# Nanobody design against a Methanobrevibacter PsbP protein

The target is the PsbP C-terminal domain-containing protein from Methanobrevibacter.

Target sequence: MKTFNTGKITFEYPIEWDVEKADILSNPDCIATLSKGQDNLINAVMFPTATNLDDYKIFMEDAITDDGGVIIASDFIQIAGKDAIKLHANMDTPEINFDIHTYVFIEKGDIYIFELRTLDISGESEREFKNIVSTFEILK

Starting nanobody (VHH), numbered sequentially along the chain: EVQLVESGGGLVQPGRSLTLSCAASGFISSSDPVGWYRQAPGKQRELVAAIWFGITYYADSVKGRFTISRDNAKNSIYLQMNSLRPEDTALYYCAATLQLRSHRYWGQGTQVTVSS

Folding the sequences together gives this model.
């Protein structure tokens, strides 16, 4: 396991995942992009927000279905000792079929979003993603 | 494959407004980051505004004056530019990042000129 640390947040991730540098000029407070092979991509971002988990869950569900996606599961959960949204959706497009797994946290006016996009149907990448998110800590 | 086409640029006086549009062909999900960049002569390209899952970002120089929005039904991204200033003069580009393949698509740009 490796540790990712920005001074504001930390999480742990398996050695098989590669951290790609975020474009700081594109996304201030952008946390990280992680990849495993060509079939798995994790995005972690944070931004200031005035929304709450209840409203954001509805927004996210609507955004997915408006894109033609199918929501498989959408729940409020506890993970990493925090309240979160957990969403699982499938996107079936003419070009590609993939799954989206998202965890959303809102703490002290900031939204934190961890999103896995995956072609892995075995469940291994989803399990690894859950383990990564479970180690998420907000520092200070 | 995605193509992005910007429109709505032009010559305007300071204090006026413009709306830039970016029409996308091909699939872009609301979970793909999309944004507007600009490049003034002799300067580096800079991010102006971005949207991802409804979360918006604005450069400090445009915060409170510019608004990014997305219309999924029209597969389009918009930049509402209010209270335009001469320093907003630039070539404006729409961009989208298809995260699963780590590929960023760019439009050709639309010129905005703010001048008396």
């Amino acid at each position: 396991m490796k540790t990712f640390n920005t001074g504001k947040i930390t999480f742990e991730y398996p050695i098989e995942w590669d951290v790609e540098k975020a474009d700081i000029l594109s996304n201030p407070d952008c946390i990280a992009t992680l990849s495993k092979g060509q079939d798995n991509l994790i995005n972690a971002v944070m931004f200031p927000t005035a929304t709450n988990l209840d409203d954001y869950k509805i927004f996210m569900e609507d955004a997915i279905t408006d894109d033609g996606g199918v929501i498989i599961a959408s729940d409020f959960i506890q993970i990493a000792g925090k309240d979160a949204i957990k969403l699982h959706a499938n996107m079936d497009t003419p070009e590609i079929n993939f799954d989206i797994h998202t965890y959303v946290f809102i703490e002290k006016g900031d939204i934190y979003i961890f999103e896995l996009r995956t072609l892995d149907i075995s469940g291994e990448s989803e399990r690894e993603f859950k383990n990564i998110v479970s180690t998420f800590e907000i520092l200070k | 494959e995605v193509q992005l086409v910007e429109s709505g640029g032009g010559l305007v006086q300071p204090g006026r407004s413009l709306t830039l549009s970016c029409a996308a062909s091909g699939f872009i999900s609301s979970s793909d980051p999309v944004g507007w960049y600009r490049q003034a002569p002799g300067k580096q390209r800079e991010l102006v505004a971005a949207i991802w899952f409804g979360i918006t970002y604005y450069a400090d120089s445009v915060k409170g004056r510019f608004t990014i929005s997305r219309d999924n039904a029209k597969n389009s991204i918009y930049l509402q530019m209010n209270s335009l200033r001469p320093e907003d003069t630039a070539l404006y580009y729409c961009a989208a990042t298809l995260q699963l393949r780590s590929h960023r698509y760019w439009g050709q740009g639309t010129q905005v000129t703010v001048s008396s």

All structures and binding effects here come from computation, not measurement.

## Design 1: L100D/R101Y

L100D/R101Y is predicted to make the nanobody bind worse than the starting sequence. In CDR3, a hydrophobic side chain becomes acidic and a basic one becomes aromatic. Neither version docks reliably, so contacts cannot explain the difference. The starting sequence remains the template, the best design so far.

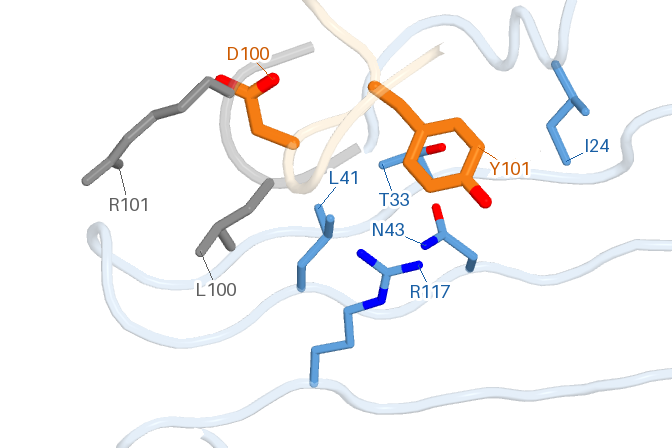
L100D/R101Y near target Ile24, Leu41, Asn43 and Arg117, with the old binder overlaid on the new pose (old side chains gray, new orange, target residues blue). Here and below, any dashes link polar atoms that lie close in one sampled model; the text counts only contacts that most of the models share.

## Design 2: S30A/D32R

Once S30A/D32R is made, the binder is expected to grip the target more loosely than the template does. CDR1 loses a hydroxyl and reverses a charge. Again there is no dependable placement to interpret, and both mutations are dropped.

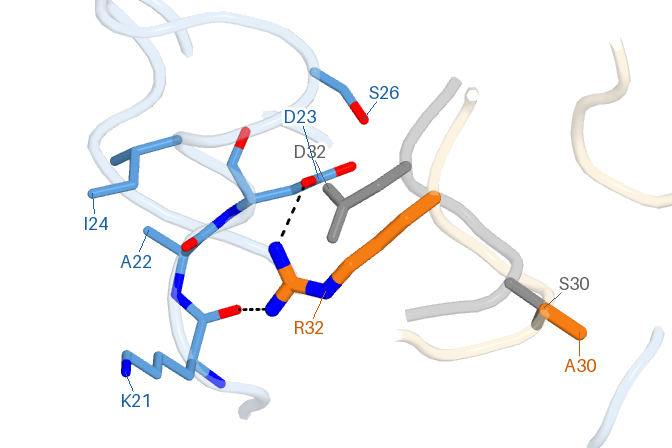
S30A/D32R near target Lys21, Asp23, Ile24 and Ser26, with the old binder overlaid on the new pose.

## Design 3: F53W/I55H

For the F53W/I55H variant, predicted binding is better, and a credible complex emerges. In CDR2, Trp53 lies against target Phe59, Met60, Ala63 and Ile64, hydrogen-bonds to target Glu115 and makes a backbone hydrogen bond with target Tyr56. Binder His55 meets target Phe47 and Ile111 and also hydrogen-bonds to Tyr56.

Unlike their predecessors, both side chains combine a ring with a hydrogen-bond donor, which plausibly suits a hydrophobic surface dotted with polar groups. The pair enters the template together.

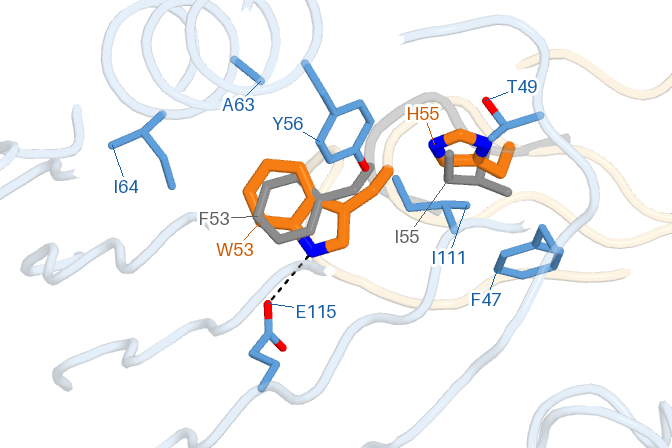
F53W/I55H with target Phe47, Tyr56, Ala63, Ile111 and Glu115.

## Design 4: H55Y/L100H/R104D

H55Y/L100H/R104D seems to hurt predicted binding badly, leaving no reliable pose. In the template, Leu100 rests against target Phe98, Arg117, Thr118 and Leu119, while binder Arg104 hydrogen-bonds to the backbone of target Asp23 and Ile24. Histidine may be too polar for the first site, aspartate may repel Asp23, and tyrosine may crowd the space binder His55 fills. The template stands.

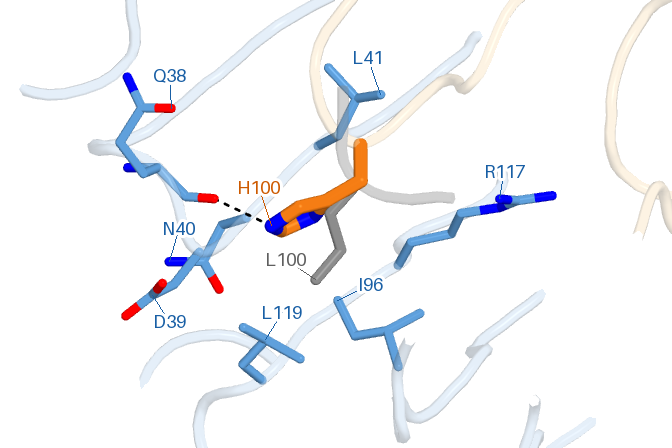
L100H with target Asp39, Leu41, Ile96, Arg117 and Leu119.

## Design 5: V34A/W53R/L100Q/S102T

The modelled complex with V34A/W53R/L100Q/S102T is much weaker than the template's, and its geometry is uncertain. Binder Val34 and Ser102 only graze the target, so the likelier cost is replacing the well-packed Trp53 and Leu100 with charged and polar side chains. Nothing is kept.

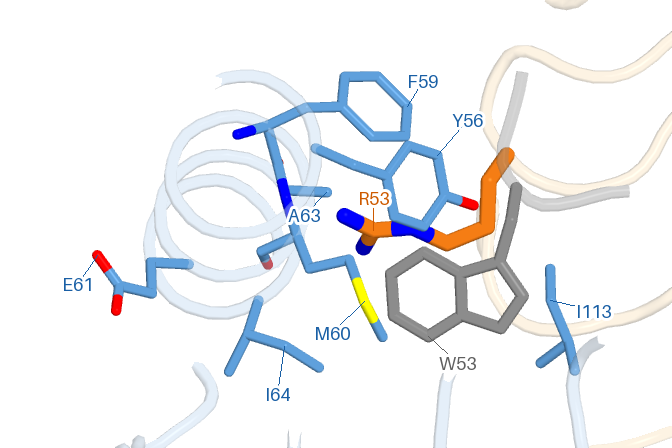
W53R, overlaid on the earlier pose, with target Tyr56, Phe59, Met60, Ala63 and Ile64.

## Design 6: W52Q/W53M/S102R/H103W

With W52Q/W53M/S102R/H103W, predicted association deteriorates sharply. The template's Trp52 covers target strand residues Val45, Phe47, Ile113 and Glu115, whereas its Ser102 and His103 make little or no contact. Removing both CDR2 indoles, including the donor to target Glu115, may explain why this variant cannot be placed reliably. It is discarded.

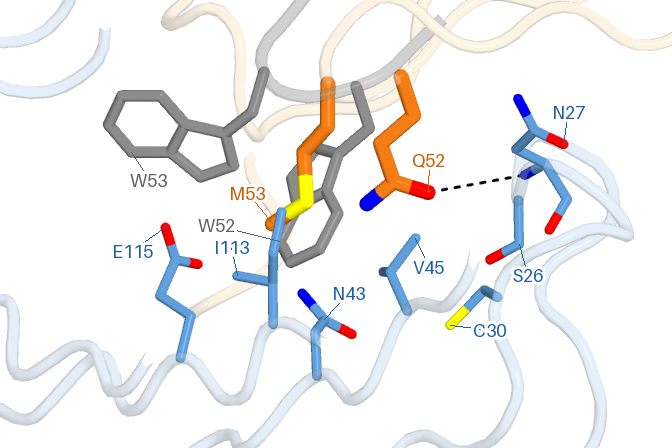
W52Q/W53M with target Asn27, Asn43, Val45, Ile113 and Glu115.

## Design 7: S29L/W52M/W53Y/T97V

S29L/W52M/W53Y/T97V makes the nanobody bind better in the prediction. Binder Tyr53 sits on target Val45 and Ile113, hydrogen-bonds to target Asn43 and Glu115, and keeps the backbone bond with target Tyr56. It takes over much of the old Trp52 site, while the flexible Met52 reaches target Asn27, Asp29 and Cys30.

In CDR1, Leu29 adds hydrophobic contact with target Met91 and Phe98. In CDR3, Val97 settles against target Ile24 and Leu25, a loop that threonine hardly reaches. All four mutations join the template, their separate contributions unknown.

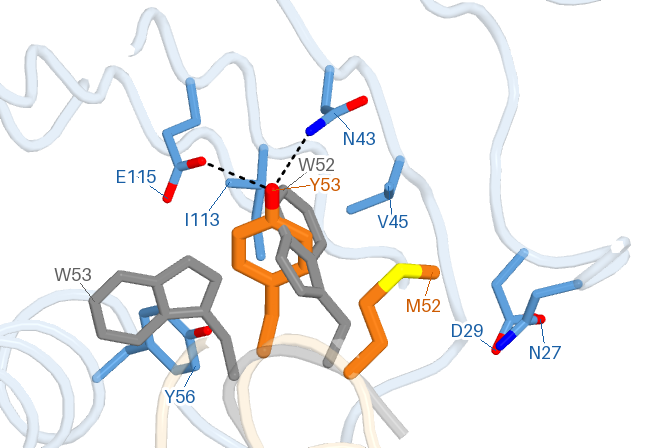
W52M/W53Y with target Asn27, Asn43, Val45, Tyr56, Ile113 and Glu115.

## Design 8: Y57F/A95V/L100Y

Once Y57F/A95V/L100Y is made, the binder is expected to hold the target far more loosely than the template does. Binder Tyr57, beside target Pro28, loses its hydroxyl, and the peripheral Ala95 grows. Tyrosine may also fit poorly where binder Leu100 nestles among target Phe98, Arg117 and Leu119. Without a trustworthy pose the cause stays open, and the template is unchanged.

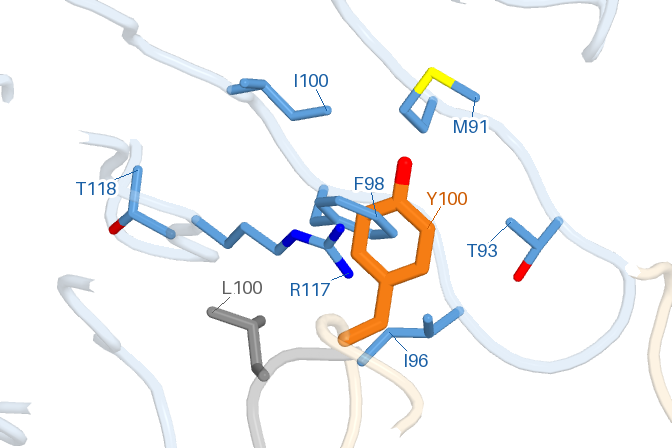
L100Y, overlaid on the earlier pose, with target Met91, Ile96, Phe98 and Arg117.

## Design 9: S31F/Q99L/S102N/R104Q

For S31F/Q99L/S102N/R104Q, the computed interface is stronger. Where serine makes only glancing contact, binder Phe31 lies against target helix residues Tyr56, Phe59, Met60 and Ala63, much of the patch that Trp53 covers in design 3. Binder Leu99 now presses on target Ile24 and Arg117, and binder Asn102 on target Leu41.

Binder Gln104 gives up arginine's hydrogen bond to the backbone of target Asp23, and binder Leu100 loses some contacts. The new hydrophobic packing probably outweighs these losses. This becomes the template.

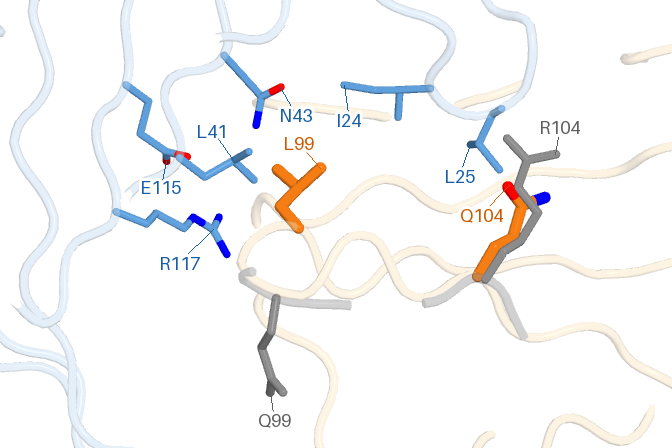
Q99L/R104Q near target Ile24, Leu25, Leu41 and Arg117, with the old binder overlaid on the new pose.

## Design 10: S30D/L100I

S30D/L100I seems neutral for predicted binding. Like leucine, binder Ile100 touches target Ile96, Phe98 and Arg117. Binder Asp30 loses serine's side-chain hydrogen bond to target Asp67 and brings negative charge near both that residue and target Asp66. A new salt bridge from binder Arg101 to target Glu95 may compensate. The template is retained.

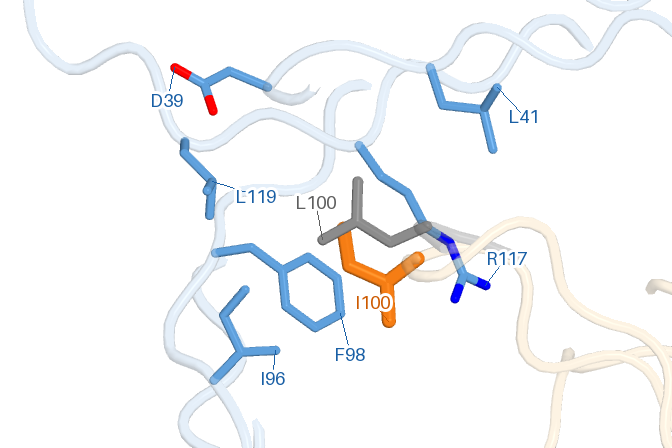
L100I with target Leu41, Ile96, Phe98, Arg117 and Leu119.

## Design 11: G35F/Y53W/L100Y

The G35F/Y53W/L100Y complex is predicted to be much less tight than the template's. Binder Trp53 still reaches the target strands but lacks the hydrogen bond to target Glu115, and binder Tyr100 loses target Arg117. Binder Phe35 meets target Ile24, the pose shifts, and binder Pro33 leaves target Ile24 and Leu25.

Three larger side chains may simply overfill the interface. Tryptophan at 53 belongs to an improvement in design 3, so its value probably depends on its neighbours. None is adopted.

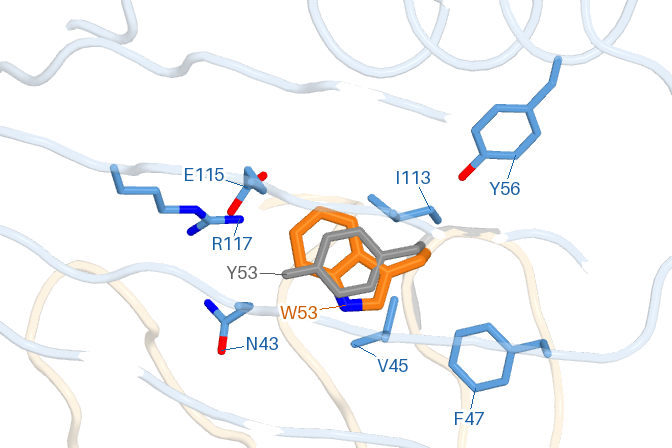
Y53W with target Val45, Phe47, Tyr56, Ile113 and Glu115.

## Design 12: Y53V/H55L/Y57F/R101M

With Y53V/H55L/Y57F/R101M, modelled association weakens greatly. Much of the CDR2 packing survives, but hydrogen bonds disappear: binder Tyr53 to target Glu115, binder His55 to target Thr49, and binder Arg101 to the backbone of target Gln38. This suggests that hydrophobic contact alone is insufficient, perhaps because covered polar groups still need partners. The template stays.

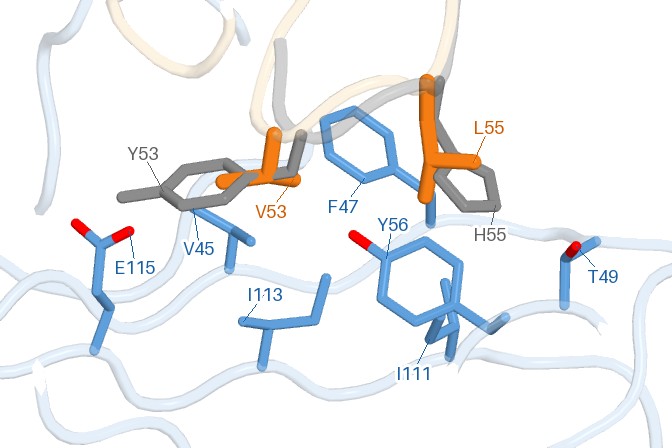
Y53V/H55L with target Val45, Phe47, Thr49, Tyr56, Ile111 and Glu115.

## Design 13: F31S/Y53F/V97T/R101Y

F31S/Y53F/V97T/R101Y is predicted to make binding far worse. Binder Ser31 hydrogen-bonds to target Glu115 and Arg117 but abandons the helix patch. Lacking a hydroxyl, binder Phe53 loses the Glu115 bond and retains only target Ile113. Binder Thr97 trades target Leu25 for Ile24, and binder Tyr101 merely brushes target Ile96. The losses at 31 and 53 are the likeliest causes, and the variant is set aside.

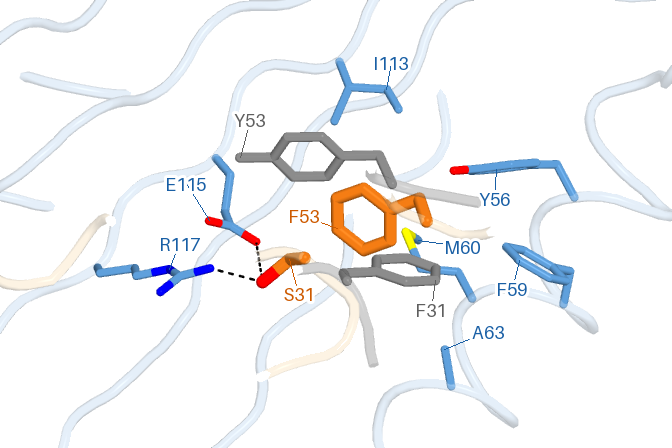
F31S/Y53F with target Tyr56, Phe59, Met60, Ile113, Glu115 and Arg117.

## Design 14: V34M/L98S/R101F

Once V34M/L98S/R101F is made, the binder is expected to grip more tightly than the template does. The mutated residues' contacts do not explain why. Met34 grazes target Leu25 as valine does, position 98 still has no stable contact, and Phe101 exchanges a hydrogen bond to the target's Gln38 backbone for a light touch on target Ile96.

The effect may be indirect: framework residues Tyr37 and Leu47 now engage target Ser26, and binder Ala50 meets target Leu25, although some other contacts lapse. All three mutations enter the template.

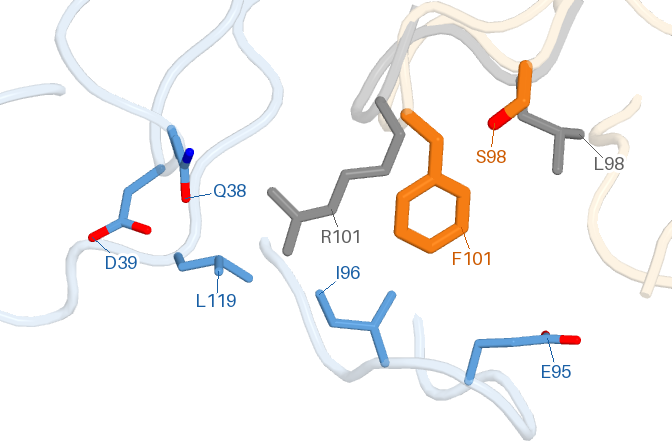
L98S/R101F with target Gln38, Asp39, Glu95, Ile96 and Leu119.

## Design 15: F31T/M52W

For the F31T/M52W variant, predicted binding is worse. Binder Thr31 gains hydrogen bonds with target Asp67 and Arg117 but keeps only Ala63 of the target's hydrophobic helix patch. Binder Trp52 takes up target Val45, while binder Tyr53 loses both that contact and its backbone bond with target Tyr56. The adjacent rings may compete for space. Neither mutation is kept.

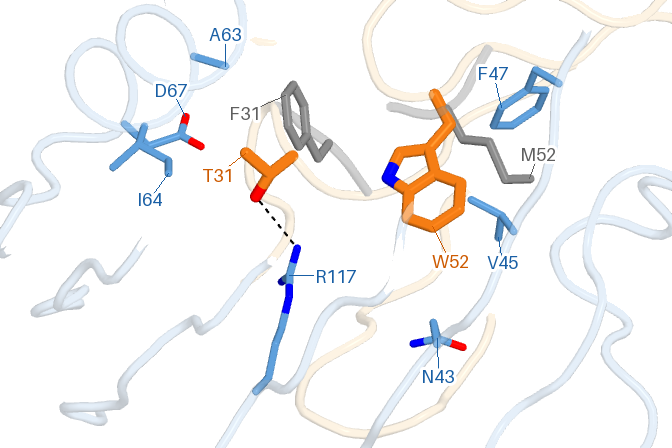
F31T/M52W with target Val45, Phe47, Ala63, Asp67 and Arg117.

## Design 16: F27Y/F31N/G35A/Y53V

F27Y/F31N/G35A/Y53V appears to damage computed binding severely, and no dependable pose remains. The template's Phe27, lying against target Thr93, Glu95, Ile96 and Phe98, gains a hydroxyl, and its Gly35 gains a methyl. Removing the rings at 31 and 53 probably matters more, since they engage the target's helix and strands. The template holds.

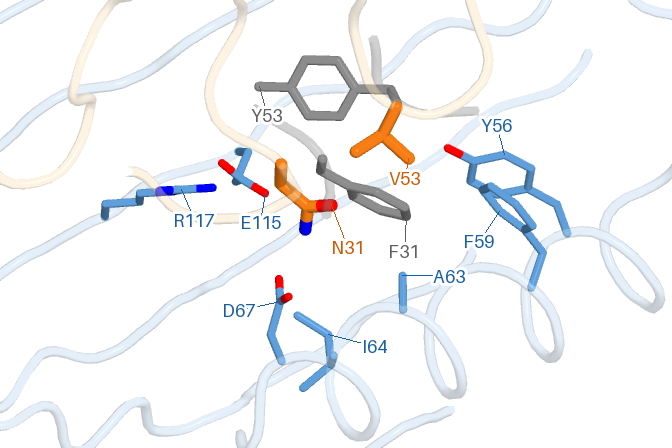
F31N/Y53V with target Tyr56, Phe59, Ala63, Asp67, Glu115 and Arg117.

## Design 17: G35I/M52T/Y53D/L100I

The G35I/M52T/Y53D/L100I complex is modelled as far weaker than the template's, with no reliable placement. Binder Asp53 would put a short acidic side chain near target Glu115, inviting repulsion. Binder Thr52 may fall short of methionine's contacts, and Ile35 may crowd target Leu25. L100I, tolerated in design 10, is a less likely cause. The variant is dropped.

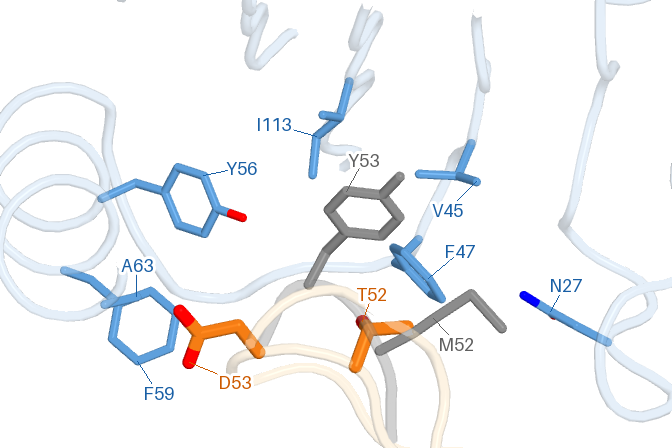
M52T/Y53D, overlaid on the earlier pose, with target Asn27, Val45, Phe47, Tyr56 and Ile113.

## What this target wants

Design 14 is the overall best, with a confidently modelled interface and far better predicted binding than the start. It accumulates the changes from designs 3, 7, 9 and 14.

Final sequence: EVQLVESGGGLVQPGRSLTLSCAASGFILSFDPMGWYRQAPGKQRELVAAIMYGHTYYADSVKGRFTISRDNAKNSIYLQMNSLRPEDTALYYCAAVSLLFNHQYWGQGTQVTVSS

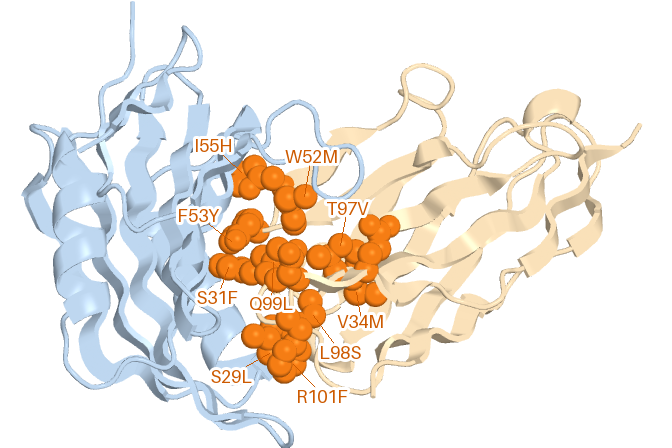
The final complex, with the target pale blue, the binder pale orange and side chains that differ from the start as orange spheres.

The predictions favor hydrophobic packing with well-placed hydrogen bonds, although the mutations come in groups and individual roles are inferred. At the centre, they favor tyrosine at binder position 53, covering target Val45, Phe47 and Ile113 while bonding to Glu115. Beside it they favor a flexible Met52 and a polar ring, His55, which bonds to target Thr49. An aromatic binder Phe31 covers the target helix from Tyr56 to Ala63.

Around this core, binder Phe27, Leu29 and an aliphatic residue at 100 surround target Phe98, while binder Pro33, Tyr57, Val97 and Leu99 hold the target loop around Ile24. Binder Ser30 hydrogen-bonds to target Asp67, and binder Asp32 forms a salt bridge with target Arg117.

The predictions disfavor binders that lose the bond from position 53 to target Glu115, put charge at 53, replace Phe31 with a small polar residue, pair Trp52 with Tyr53, enlarge Gly35, or make position 100 polar or aromatic.